The target is Ferrous iron transport protein A from Psychrobacter.

Target sequence: MSITIIPSQNTTTDTSTFSDNKTTSSPVCSLLDFDKRQPAIIDEIVANSRFGEIDGAISQRLKDLGFLPNTLIHIVAKGLFGKPPYAVQLSTGAQFSLRADELIKIQCRAVT

Starting minibinder sequence: MSRKERLVAFMRAIAAHLKSKRHKRILLELADILEREGGVTKDELDFLQVALNNLAKMTRQGRADGVEFEIDILMEFFGVHDN

Every structure and every effect on binding described here is computed, not measured.

Problem: Is binding to the target diminished in the binder's Phe47→Met mutant?

Solution: No, predicted binding is about the same. In binder helix 3, Phe47 rests against target Pro85, Tyr86 and Ala87. Methionine keeps Pro85 and adds a backbone hydrogen bond to target Ser97. The binder also shifts, gaining some contacts but losing others, including the salt bridge from its Glu76 to target Arg99. These changes may cancel, and the starting design remains the current lead.

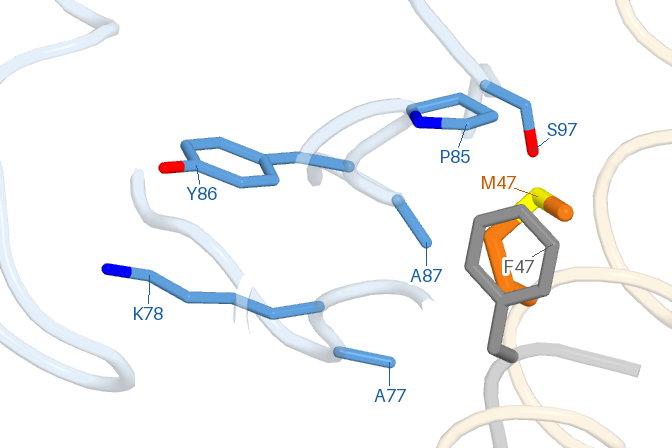
Phe47→Met, with the old side chain in gray, the new one in orange, and target residues including Pro85, Tyr86, Ala87 and Ser97 in blue. Throughout, dashed lines are the polar contacts of just the one model drawn; a bond that most other predictions lack is treated as absent in the text.

Problem: Is the Glu76→Trp mutant better, worse or the same as the current lead?

Solution: Worse, by prediction. Glu76, in binder helix 4, touches target Pro85 and forms a salt bridge with target Arg99. A bulky, neutral tryptophan cannot supply that charge pairing, though the mutant has no reliable modelled placement to confirm this explanation.

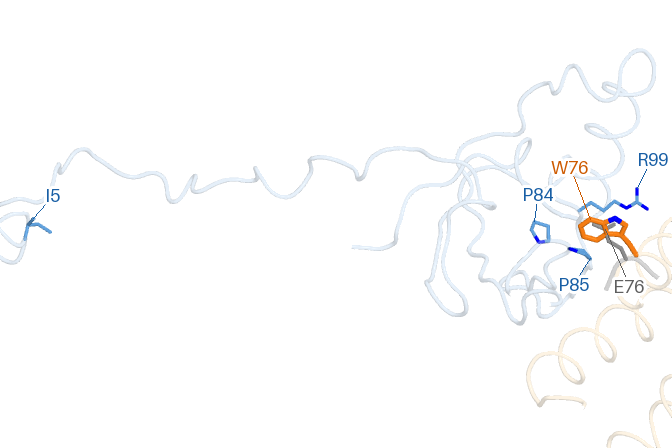
Glu76→Trp beside target Pro84, Pro85 and Arg99.

Problem: Can Asp43→Tyr be regarded as beneficial for engaging the target?

Solution: No, it is predicted to be detrimental. Asp43, in binder helix 3, lies against target Lys36 and forms a salt bridge with it. Losing the negative charge is a plausible cause, but where the tyrosine would sit is uncertain.

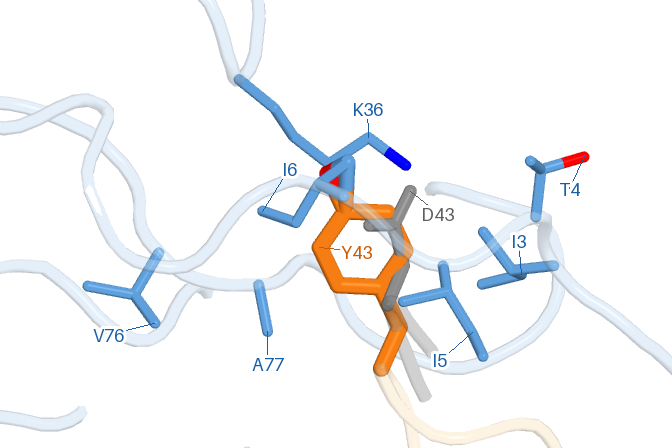
Asp43→Tyr with target Lys36, Val76, Ala77 and residues near the target's N-terminus.

Problem: Does Glu70→Asp undermine what the current lead already does well?

Solution: No, it keeps pace in the predictions. Glu70, in binder helix 4, only grazes target Ser97, so a shorter side chain with the same charge may sacrifice little. The mutant's binding arrangement is in doubt, however, and the substitution is not carried forward.

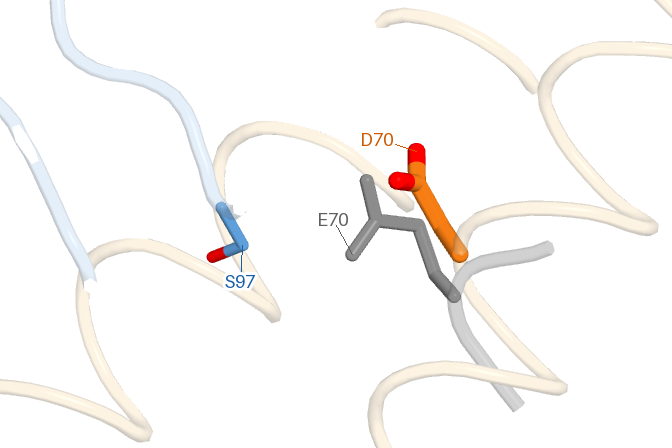
Glu70→Asp near target Ser97.

Problem: What is the expected effect of Glu37→Met on binding?

Solution: It is expected to enhance binding greatly. Glu37, in a binder loop, has no stable contact with the target, whereas methionine just reaches target Leu80. Elsewhere, binder Ile73 gains packing against target Leu98, and binder Phe77 against target Pro85. Replacing a charge with a nonpolar chain near leucine may help the whole interface settle, since the light direct touch hardly explains so large a gain. This mutant becomes the current lead.

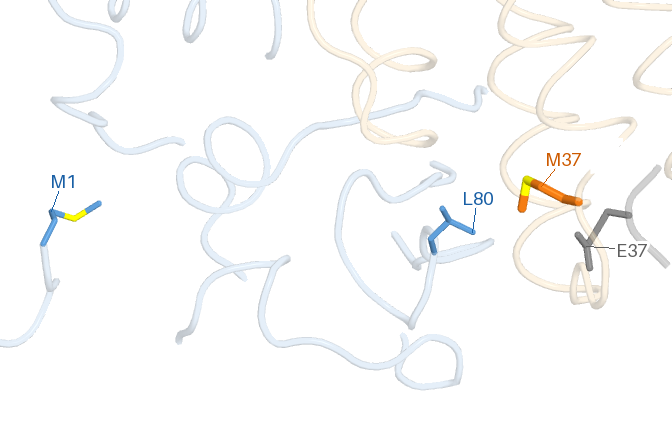
Glu37→Met with target Met1 and Leu80.

Problem: Is Phe78→Leu a gain-of-affinity substitution?

Solution: No, it reduces predicted affinity. Phe78, in binder helix 4, brushes target Leu80, and the smaller leucine makes no lasting contact with the target. The lost touch is faint, so the ring may also matter for supporting the binder's own structure.

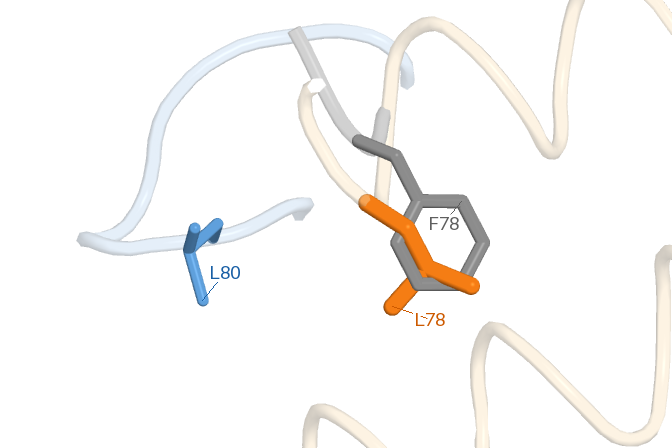
Phe78→Leu near target Leu80.

Problem: Is binding diminished in the Phe69→His mutant?

Solution: No, predicted binding is greatly enhanced. Phe69, in binder helix 4, lies against target Glu102. Histidine preserves that packing and adds a hydrogen bond to the same glutamate, although binder Glu76 stops packing against target Arg99. A ring that can donate a hydrogen bond probably suits a carboxylate better than a nonpolar ring does. His69 joins Met37 in the current lead.

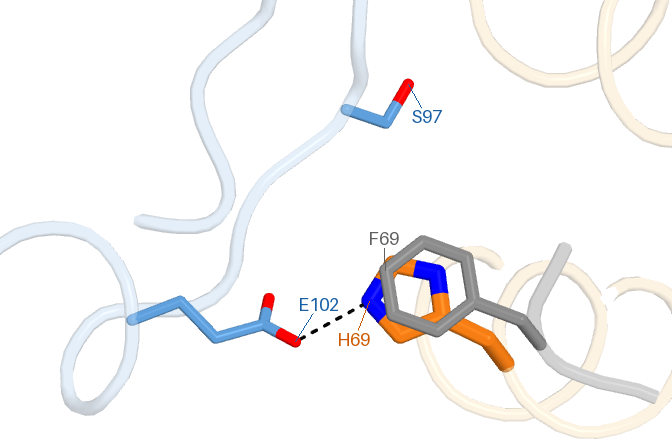
Phe69→His beside target Ser97 and Glu102.

Problem: Is the Asp43→Leu mutant better, worse or the same as the current lead?

Solution: Far worse, as computed. In the current lead, binder Asp43 touches target Lys36 and Ala77, pairs with the charge of Lys36 and hydrogen-bonds to the backbone of target Lys78. Leucine has a similar branched shape but can make neither polar interaction. That likely explains the drop, though the mutant cannot be placed on the target with confidence.

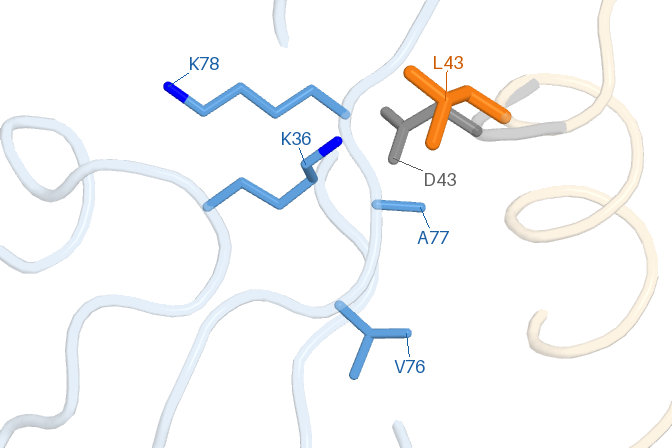
Asp43→Leu with target Lys36, Val76, Ala77 and Lys78.

Problem: Can Phe78→Tyr be regarded as beneficial?

Solution: No, it is modelled as detrimental. Tyrosine, like leucine at this binder position, loses the light contact with target Leu80. An aromatic ring alone is apparently not enough, and the added hydroxyl may fit poorly, but the interface contacts do not settle the cause.

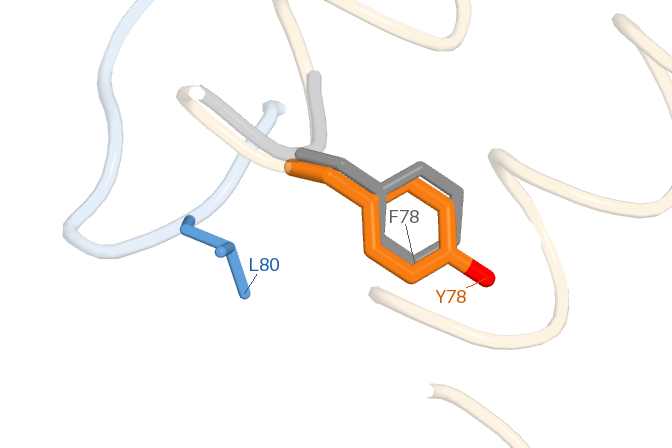
Phe78→Tyr near target Leu80.

Problem: Does Glu70→His undermine the current lead?

Solution: Yes, it severely undermines predicted binding. The faint contact with target Ser97 disappears, and binder Phe77 loses its packing against target Pro85. Since aspartate is tolerated here in the starting design, a negative charge may help position helix 4 while contributing little direct contact.

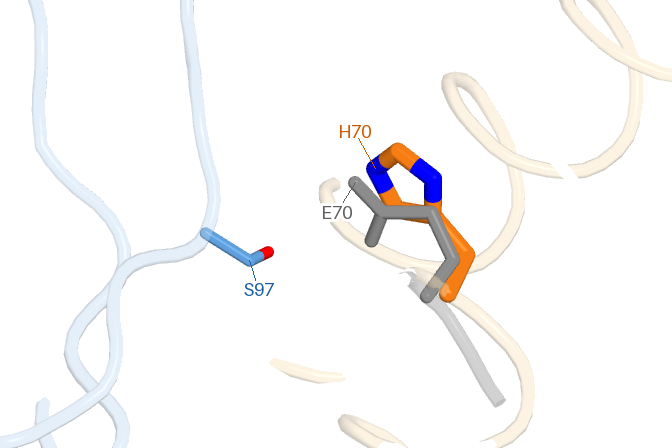
Glu70→His near target Ser97.

Problem: In short, what should Asp43→Ile do to binding?

Solution: It is expected to diminish binding sharply. Isoleucine still touches target Ala77 but gives up the salt bridge to target Lys36 and the hydrogen bond to the target backbone at Lys78. Renewed packing of binder Glu76 against target Arg99 does not compensate. Together with tyrosine and leucine, this suggests that position 43 needs its carboxylate.

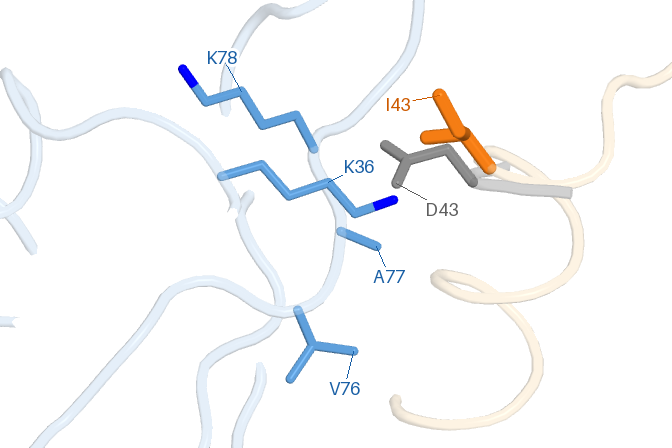
Asp43→Ile with target Lys36, Val76, Ala77 and Lys78.

Problem: Is Arg63→Val a gain-of-affinity substitution?

Solution: No, computed affinity is essentially unchanged. Arg63, in a binder loop, sits close to the like charge of target Arg61. Valine removes that apparent repulsion but finds no steady contact of its own. Perhaps flexible arginines avoid each other at little cost. The current lead keeps Arg63.

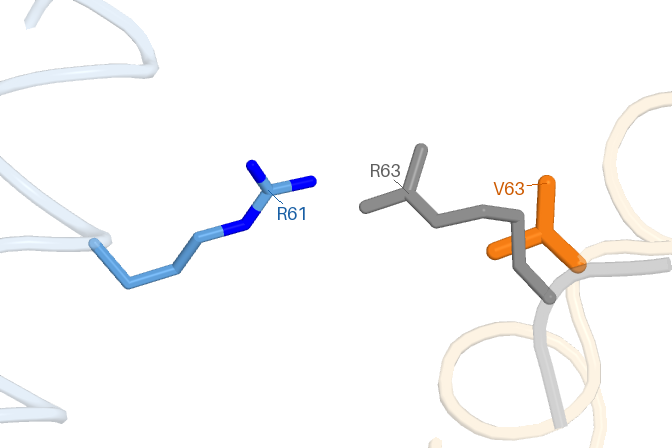
Arg63→Val near target Arg61.

Problem: Is binding diminished in the Glu76→Phe mutant?

Solution: Yes, predicted binding is diminished. Binder Glu76 touches target Pro85 in the current lead, and phenylalanine reaches target Arg99 as well. However, binder His69 trades its hydrogen bond to target Glu102 for one to the backbone of target Ser97. With tryptophan also faring worse, aromatic bulk or the loss of negative charge near Arg99 seems unfavorable.

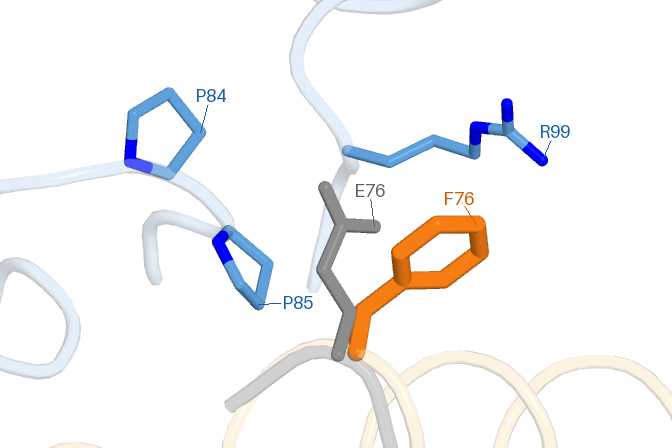
Glu76→Phe beside target Pro84, Pro85 and Arg99.

Problem: How does the Ile73→Asp mutant compare with the current lead?

Solution: It is predicted to be far worse. Ile73, in binder helix 4, nestles among target Pro85, Ser97, Leu98 and Arg99. Aspartate gains a hydrogen bond to Ser97 and a salt bridge to Arg99, but loses Pro85 and Leu98 and brings its charge close to target Glu102. The new polar bonds probably cannot repay the lost nonpolar packing, the repulsion and the cost of stripping water from a carboxylate.

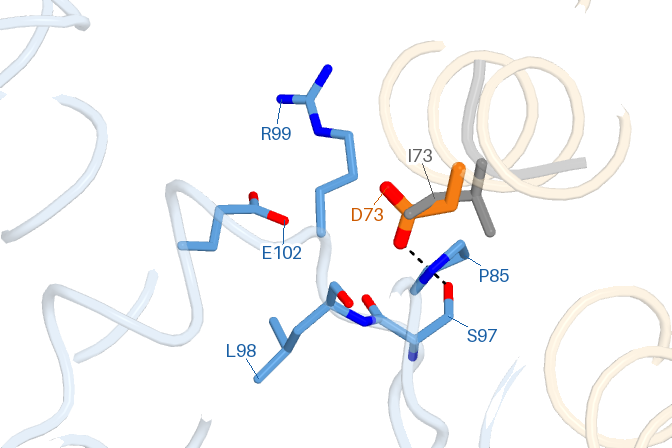
Ile73→Asp among target Pro85, Ser97, Leu98, Arg99 and Glu102.

Problem: Can Phe77→Glu be regarded as beneficial for engaging the target?

Solution: No, it is strongly detrimental in the predictions. Phe77, in binder helix 4, covers Gly79, Leu80 and Pro85 in a target loop. Glutamate keeps the first two and hydrogen-bonds to the Leu80 backbone, but loses Pro85. Although binder helix 3 gains contacts with target Gly79, a charged group appears to be a poor replacement for a ring on this nonpolar patch.

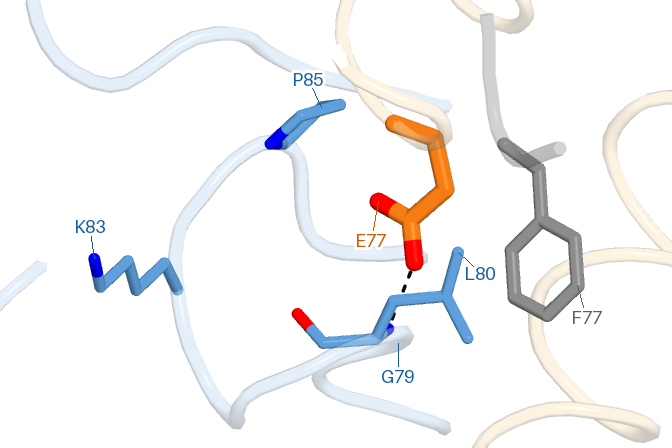
Phe77→Glu with target Gly79, Leu80, Lys83 and Pro85.

Problem: Does Phe77→Ser undermine what the current lead does well?

Solution: Yes, it undermines modelled binding. Of the ring's target partners, the small serine retains only Leu80. Binder Ile73 also loses target Leu98, and binder Lys42 comes near the like charge of target Arg37. Both replacements of Phe77 give up Pro85, which suggests that the ring's reach matters. Serine may cost less than glutamate because it adds no charge.

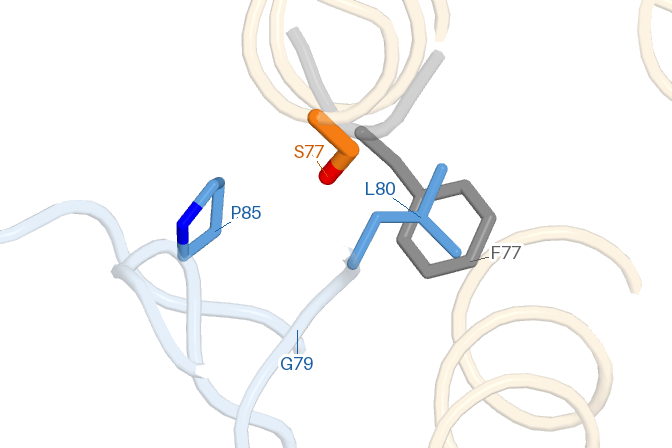
Phe77→Ser with target Gly79, Leu80 and Pro85.

Problem: What is the expected effect of Phe47→Met in the current lead, which carries Met37 and His69?

Solution: It is expected to enhance binding. Binder Phe47 here contacts target Pro85, Tyr86, Ala87 and Ser97. Methionine keeps them all and extends to target Ala77 and Lys78, perhaps because a flexible chain follows the surface better than a rigid ring. Binder Met37 now packs against target Leu80, while binder Glu44 and Ala51 gain hydrogen bonds to target Phe81 and Ser97, respectively. The same substitution is neutral in the starting design, so its value appears to depend on the rest of the interface. Met47 is kept.

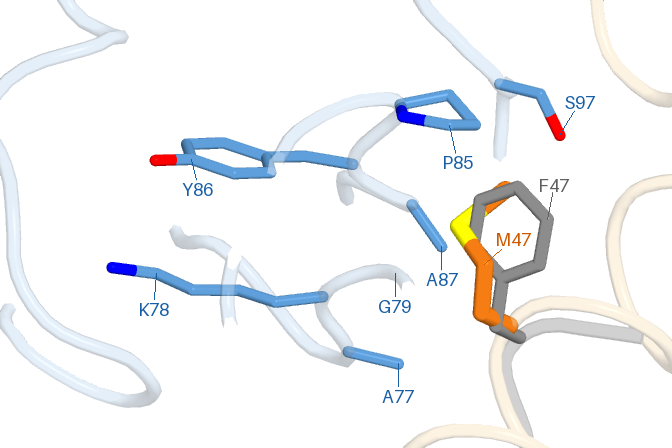
Phe47→Met among target Ala77, Lys78, Pro85, Tyr86, Ala87 and Ser97.

The best design overall combines Glu37→Met, Phe47→Met and Phe69→His. It is predicted to bind far better than the starting design, and its interface is modelled with confidence.

Final sequence: MSRKERLVAFMRAIAAHLKSKRHKRILLELADILERMGGVTKDELDMLQVALNNLAKMTRQGRADGVEHEIDILMEFFGVHDN

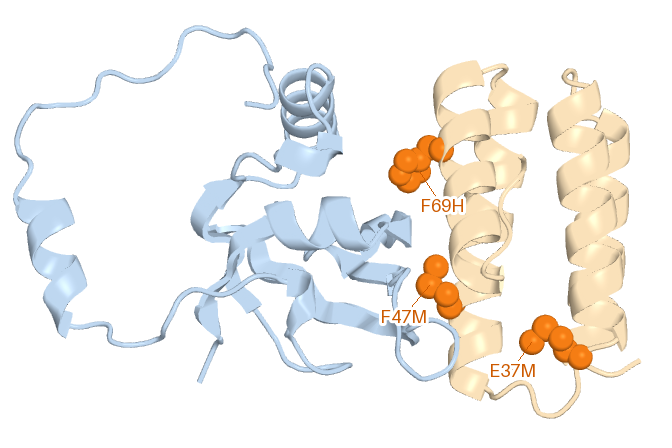
The whole final complex, with the target in pale blue, the binder in pale orange and the side chains that differ from the start as orange spheres.

Against this target, the predictions favor a nonpolar center built around target Leu80 and Pro85. On the binder, that means a branched hydrophobic Ile73, an aromatic Phe77 spanning the target loop, and Met37 beside Leu80. With Met37 and His69 present, a flexible methionine is preferred to phenylalanine at position 47.

Around that center, they favor matched polar partners. Binder Asp43 supplies a carboxylate for target Lys36 and the Lys78 backbone, and binder His69 offers a hydrogen-bonding ring to target Glu102. Target Arg99 has acidic neighbors in the final model, forming a salt bridge with binder Asp72 and touching binder Glu76.

The predictions disfavor hydrophobic or aromatic replacements for binder Asp43, aromatic rings at 76, aspartate at 73, and acidic or small polar side chains at 77, even when these bring new hydrogen bonds. They also favor keeping binder Phe78 and an acidic residue at 70, although neither makes much direct contact with the target.